Mutating a nanobody against an Actinomycetes GIY-YIG domain-containing protein

The target is a GIY-YIG domain-containing protein from Actinomycetes, or possibly one domain of it: MAFTYILECADGSYYVGSTTDLERRVAQHAAGEGAAYTRRRRPVKLAWSMQMDSIAEAYYLEKKLQGWSRAKRRCVVEGRYADLKSNMKE

The starting nanobody, numbered sequentially rather than by an antibody scheme: EVQLVESGGGLVQAGESLRLSCAASGSGSKLHFWGWYRQPPGKQREGVAAILPDGTTWYAESVKGRFAISKANAKNTVYLQMNSLRPEDTAVYYCKVFTDIFGYWGQGTQVTVSS

A model of the two together, with the target as the first chain:
């Protein structure tokens, strides 16, 4: 199975990634063994995740979310998906 | 809302080929990510092939070299060419697309490969 996920970093920024083993990957980030971005901004916490139907799908969503504004990513983290459809027009 | 119509399924003998089609209609939003999935009898649905927004293709290891995904530009249609079919390829095949983060599924088309 595959996952797309968002971490909230200590400076309030978001990190978006994808993985086939969510629990292990989050532990790697927490230990400073994930990515340079998150290593320098620990502690990190898992703010959102979604199980995807394929690794290709997880990668697609990762890249889509990485290209979004912080406001759009916050809508995802807070579960405000309906607001994404309306807020995108503002 | 996006509506997807799959076609091209059927009953074939092992070693033969089939070509599946999936035509999208609806919202008018640009469609991103096009994928084929399958659900074998008694098993979970699994990914088969995909075209990502940058044109990169992805294939499950079990179908590499035998299946080919393609998309007709401006026709909102994706295809799956399935060559050298095997009995284990028997499944309901589904098309899936995304508009941003929202995915839409077709209703599926049955492919049955007899030995």
């Amino acid at each position: 199975m595959a996952f797309t996920y968002i971490l909230e970093c200590a400076d309030g920024s978001y990190y978006v990634g994808s993985t086939t083993d969510l629990e292990r990957r989050v532990a790697q980030h927490a230990a400073g063994e994930g990515a340079a971005y998150t290593r320098r901004r620990r502690p990190v916490k898992l703010a959102w995740s979604m199980q995807m139907d394929s690794i290709a799908e997880a990668y697609y969503l990762e890249k889509k979310l990485q290209g979004w504004s912080r406001a759009k990513r916050r809508c995802v983290v807070e579960g405000r998906y309906a607001d994404l459809k309306s807020n995108m027009k503002e | 809302e996006v509506q997807l119509v799959e076609s091209g399924g059927g009953l074939v003998q092992a070693g033969e080929s089939l070509r599946l089609s999936c035509a999208a209609s609806g919202s008018g939003s640009k469609l991103h990510f096009w994928g084929w999935y399958r659900q074998p009898p008694g098993k979970q649905r699994e990914g088969v092939a995909a075209i990502l927004p940058d044109g990169t293709t992805w294939y499950a290891e079990s179908v590499k070299g035998r299946f080919a995904i393609s998309k007709a530009n401006a026709k909102n249609t994706v295809y799956l060419q399935m060559n050298s079919l095997r009995p284990e390829d028997t499944a309901v095949y589904y098309c899936k697309v995304f508009t941003d983060i929202f995915g839409y599924w077709g209703q599926g088309t049955q492919v049955t490969v007899s030995s």

All structures and binding outcomes here are computed, not measured.

Trial 1 makes H32D in CDR1, where histidine rests against target Tyr60. The variant's predicted grip is tighter than before, and it becomes the parent sequence. Asp32 keeps the tyrosine contact and adds a salt bridge to target Lys64. That pairing may help, although the gain could equally come from removing a poorly suited histidine.

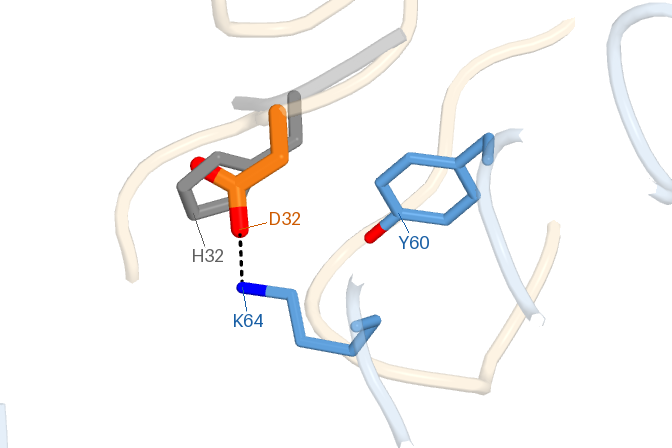
H32D beside target Tyr60 and Lys64, with the old side chain gray, the new one orange and target residues blue. Throughout, dashed lines are the polar contacts of just the one model drawn; some don't hold up in repeat predictions, and the text doesn't count them.

Trial 2 tries S29R, at a CDR1 serine with no lasting target contact. Predicted affinity stays about level, so serine remains. Arg29 only grazes target Lys89, an unpromising partner of like charge, and binder Trp58 loses contact with target Ile55.

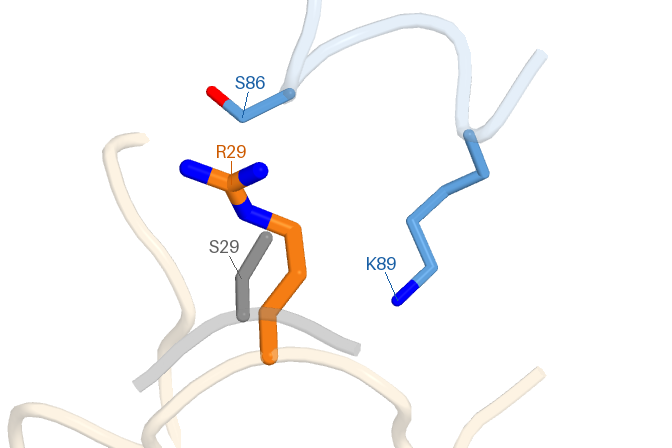
S29R with target Ser86 and Lys89.

Trial 3 combines D32V/F33I/D100P/I101P. In CDR1, Asp32 pairs with target Lys64, and Phe33 covers target Ala56, Glu57 and Tyr60. In CDR3, Asp100 also pairs with that lysine and hydrogen-bonds through its backbone to target Tyr60, while Ile101 sits against target Leu61, Trp68 and Tyr81. Carrying these mutations, the nanobody is predicted to bind far more weakly than the parent sequence. No reliable pose emerges. Consecutive prolines may distort CDR3, but their effect cannot be separated from the CDR1 changes.

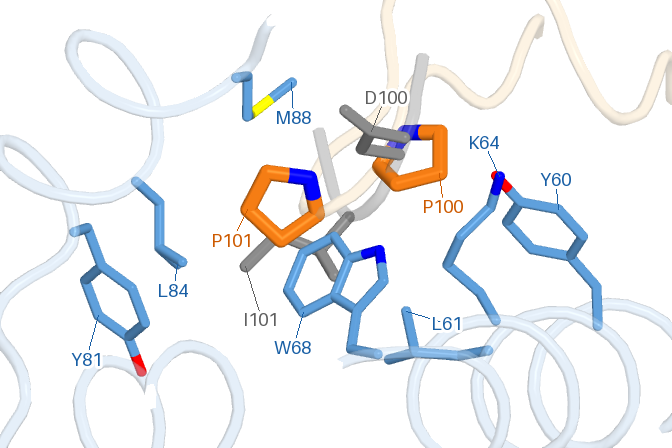
D100P and I101P laid onto the parent pose, with target Tyr60, Leu61, Lys64, Trp68 and Tyr81.

Trial 4 makes A50M/F98I/I101V/F102I. Ala50 in CDR2 skims target Ala56. Flanking Ile101 in CDR3, Phe98 meets target Met52, Glu57 and Tyr60, and Phe102 meets target Lys85 and Met88. Versus the parent sequence, this is expected to be much the weaker binder. Met50 now presses on target Ala56, but Ile98 loses target Met52, Val101 loses target Leu61, and Ile102 disengages. The binder's Asp100 backbone bond goes too. The smaller CDR3 side chains probably fill this largely hydrophobic surface less well.

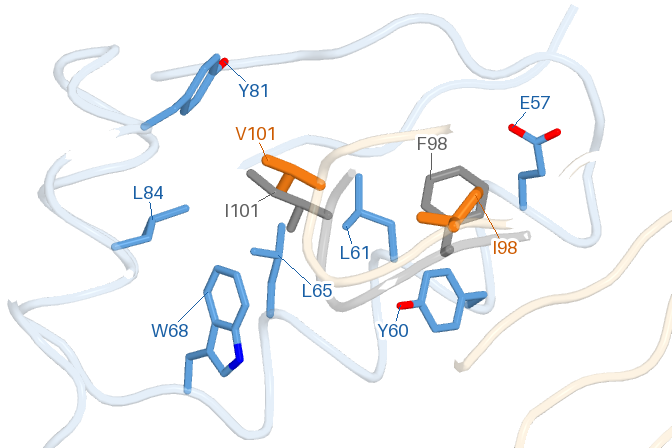
I101V and F98I with target Glu57, Tyr60, Leu61, Trp68 and Tyr81.

Trial 5, D32Y/F33W/F98L/F102Y, changes three binder residues around target Tyr60, plus the phenylalanine against target Lys85 and Met88. Modelled binding comes out far looser, with no dependable placement. Larger CDR1 rings might crowd the target helix while binder Leu98 covers less of it, but that is conjecture.

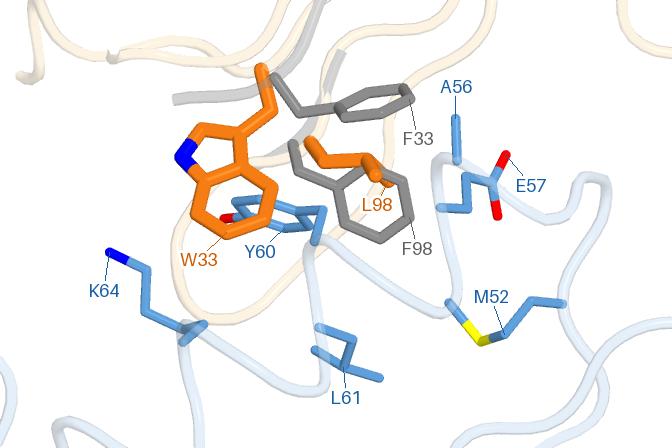
F33W and F98L laid onto the parent pose, with target Met52, Ala56, Glu57 and Tyr60.

Trial 6 is D32E/F33L/P53V/K96G. Pro53 in CDR2 touches target Tyr60, as both CDR1 residues do, and Lys96 in CDR3 forms salt bridges with target Asp53 and Glu57. The predicted grip is much looser than before, and the pose is uncertain. Glycine leaves those two carboxylates without their positive partner, one plausible cost among the four changes.

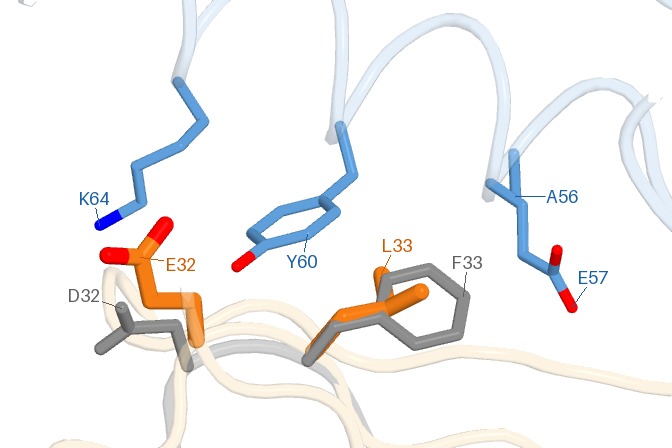
F33L and D32E laid onto the parent pose, with target Ala56, Glu57, Tyr60 and Lys64.

Trial 7, K96H/F98L/D100E/F102P, alters CDR3 residues whose target partners run from the acidic pair through Tyr60 and Lys64 to Met88. Predicted affinity falls sharply, and the nanobody shifts. His96 manages only a hydrogen bond to target Glu57, Leu98 leaves target Tyr60, Glu100 switches to target Lys85, and Pro102 meets target Tyr81. Framework Arg45 picks up target Asp53, but the new contacts apparently cannot replace the old arrangement.

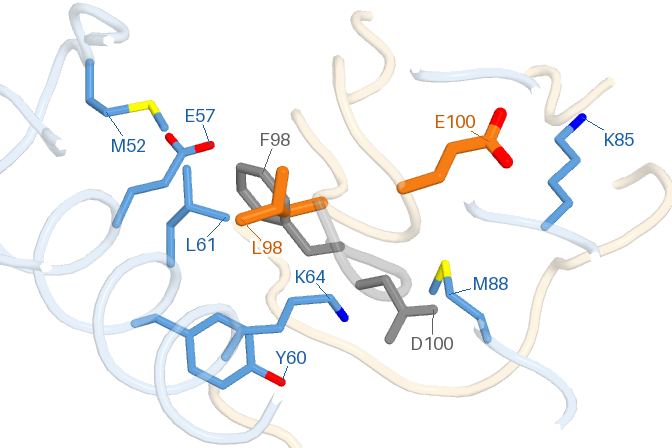
F98L and D100E with target Glu57, Tyr60, Leu61, Lys64 and Lys85.

Trial 8 makes D32E/F33Y/L52R/F98T. Leu52 in CDR2 lies against target Tyr59, and the other three touch target Tyr60. With these mutations, the nanobody is expected to be a far weaker binder than the parent sequence. It has no trustworthy pose, so one can only suspect that a small polar threonine is a poor substitute for the binder's Phe98 ring.

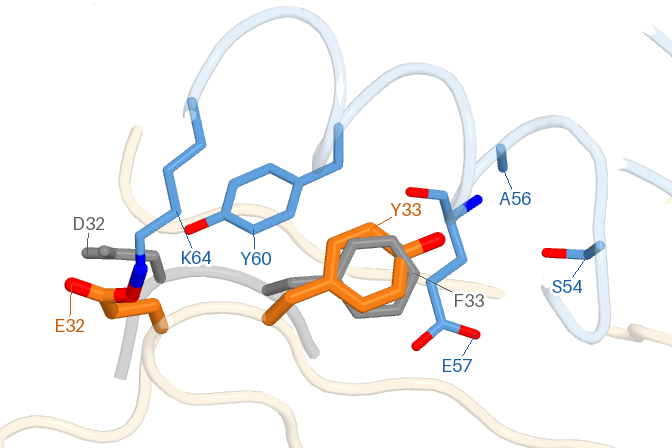
F33Y and D32E with target Ala56, Glu57, Tyr60 and Lys64.

Trial 9 tests A50R, at the CDR2 alanine that brushes target Ala56. Against the parent sequence, the variant is predicted to be the weaker binder. Arg50 reaches target Asp53 and forms a salt bridge with target Glu57, but the pose moves. Although other contacts appear, binder Phe33 leaves target Ala56, and framework Tyr37 loses its packing and hydrogen bond with target Ser54. Accommodating the long side chain probably costs more than its charge earns.

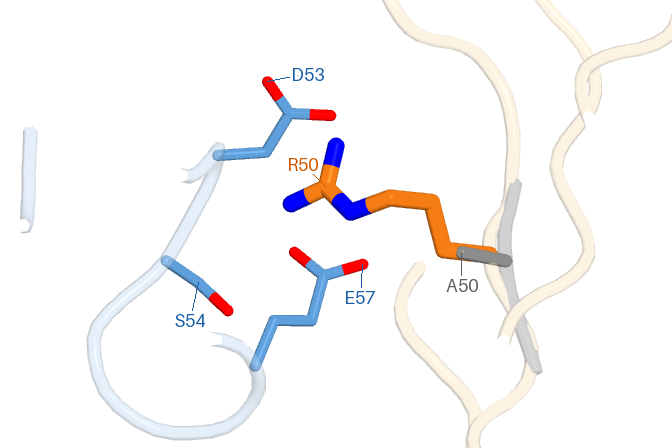
A50R, with the parent laid onto the new pose, beside target Asp53, Ser54 and Glu57.

Trial 10, D32N/F33R/L52I/I101W, changes both CDR1 contacts with target Tyr60, the leucine on target Tyr59 and the isoleucine against target Leu61, Trp68 and Tyr81. Computed binding is much looser, and no convincing complex forms. Tryptophan may be too large for the isoleucine's site, and arginine may sit badly where a flat ring was, but neither is tested alone.

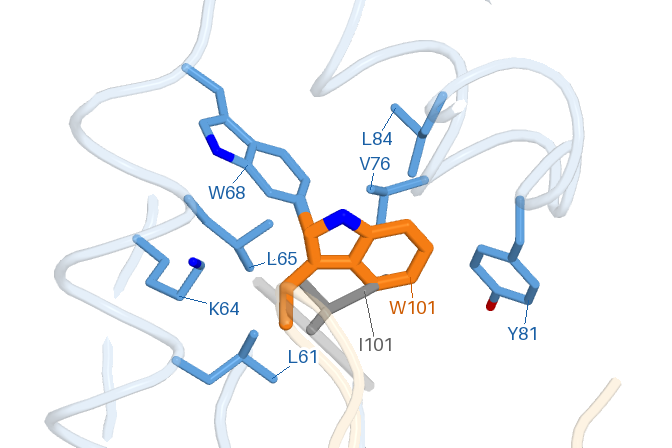
I101W with target Leu61, Leu65, Trp68, Tyr81 and Leu84.

Trial 11 makes D32I, replacing the aspartate that touches target Tyr60 and pairs with target Lys64. The modelled grip is about as tight as before, and Asp32 stays. Ile32 makes no persistent contact, and binder Phe102 loses target Lys85. The salt bridge therefore looks dispensable, suggesting that the first trial's gain owes something to removing histidine.

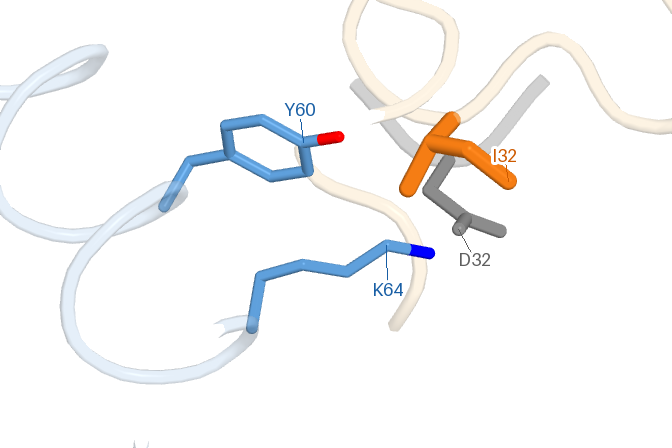
D32I with target Tyr60 and Lys64.

Trial 12 tries L52M, at the CDR2 contact with target Tyr59. Predicted affinity is essentially retained, and the parent sequence stands. Methionine keeps that tyrosine and also reaches target Ala56, while binder Tyr37 stops packing against target Glu57. It looks like an even exchange between similar hydrophobic side chains.

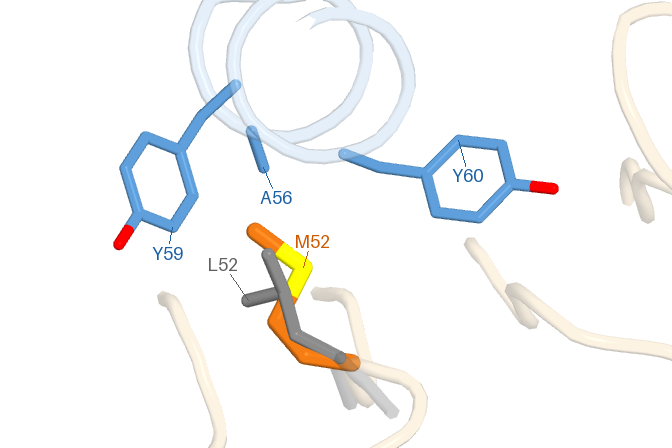
L52M with target Ala56, Tyr59 and Tyr60.

Trial 13, P53R/F98G/D100E/I101V, replaces three partners of target Tyr60 and the isoleucine against target Leu61. Carrying this set, the nanobody is predicted to be far weaker than the parent sequence, and it cannot be placed with confidence. Removing the Phe98 ring from CDR3 could leave a cavity, though the other mutations may contribute.

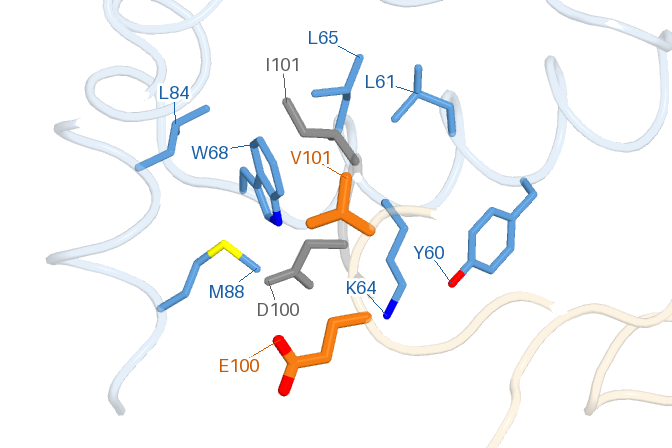
D100E and I101V with target Tyr60, Leu61, Lys64 and Trp68.

Trial 14 isolates F33Y, at the CDR1 ring over target Ala56, Glu57 and Tyr60. The variant is expected to bind about as well as the parent sequence and is not kept. Tyrosine preserves those contacts, though binder Tyr37 lets go of target Ser54. The added hydroxyl seems tolerated, so it is unlikely to explain trial 8 by itself.

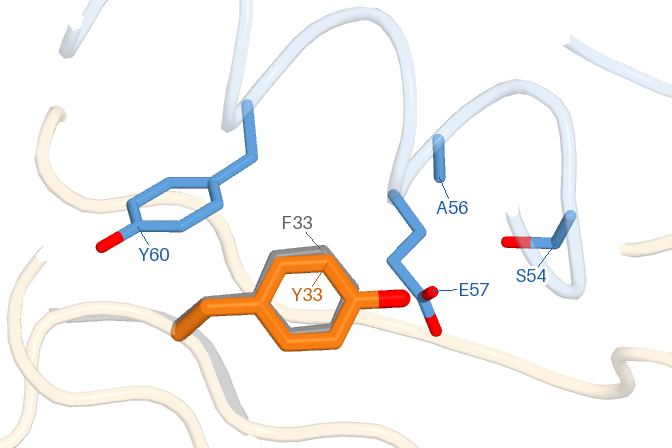
F33Y with target Ser54, Ala56, Glu57 and Tyr60.

Trial 15 makes S29R/L52N/T56I/D100G. On the binder, Ser29 and CDR2 Thr56 have no regular partners, and Leu52 touches target Tyr59. Binder Asp100 bonds to target Tyr60 and Lys64 and leans on target Trp68 and Met88. Predicted binding is tighter, and this becomes the parent sequence. Arg29 lies along target Lys85 and hydrogen-bonds to its backbone, Asn52 only skims target Tyr59 and Tyr60, and Ile56 stays unengaged. Gly100 gives up the salt bridge and packing but keeps the backbone bond, and binder Ile101 gains target Leu84. Glycine may let CDR3 settle closer. Still, no single mutation can take the credit, and S29R alone makes little difference.

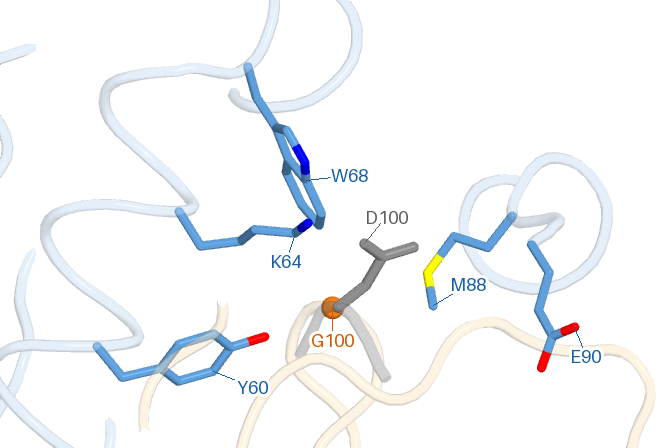
D100G with target Tyr60, Lys64, Trp68 and Met88.

Trial 16 tests K30P, at a CDR1 lysine with no stable hold on the target. The predicted grip is neither appreciably tighter nor looser, so lysine remains. Pro30 is also unengaged, while neighbouring Arg29 trades packing on target Lys85 for packing on target Met88 and a hydrogen bond to its backbone. These changes appear to balance.

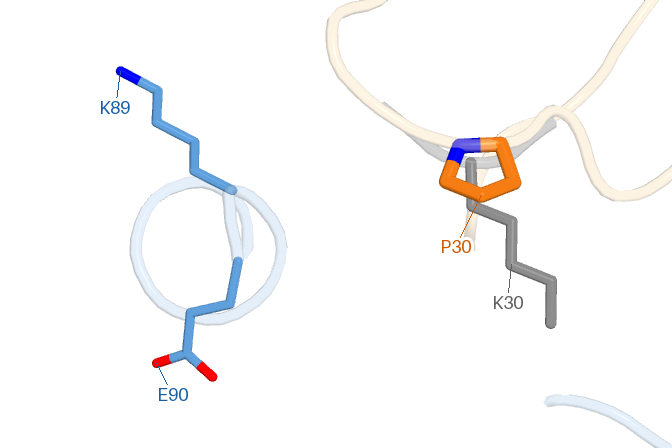
K30P with target Lys89 and Glu90.

The best design overall comes from trial 15. It carries S29R/H32D/L52N/T56I/D100G, has a confidently modelled interface and is predicted to bind more tightly than the starting nanobody: EVQLVESGGGLVQAGESLRLSCAASGSGRKLDFWGWYRQPPGKQREGVAAINPDGITWYAESVKGRFAISKANAKNTVYLQMNSLRPEDTAVYYCKVFTGIFGYWGQGTQVTVSS

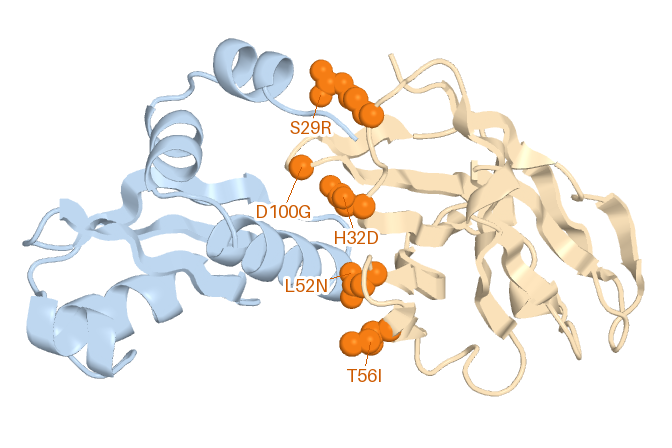
The final complex, with the target pale blue, the binder pale orange and side chains that differ from the start as orange spheres.

Against this target, the predictions favor aromatic rings at binder positions 33 (phenylalanine or tyrosine) and 98, lying on the target helix around Glu57 and Tyr60, with binder Pro53 alongside. They favor the hydrophobic Ile101 and Phe102 of CDR3 on the patch formed by target Leu61, Trp68, Tyr81, Leu84 and Met88. Binder Lys96 complements target Asp53 and Glu57, and framework Tyr37 hydrogen-bonds to target Ser54 and Glu57. The case for most of these residues rests on contacts and combined mutations, so their individual weights are unknown.

The binder's edges are more forgiving. Aspartate or isoleucine serves at 32, a salt bridge to target Lys64 seems optional at either 32 or 100, and Arg29, Asn52, Ile56 and Gly100 are favored as a set. The predictions argue against arginine at binder position 50, and against replacing several of the central ring, hydrophobic or lysine contacts at once.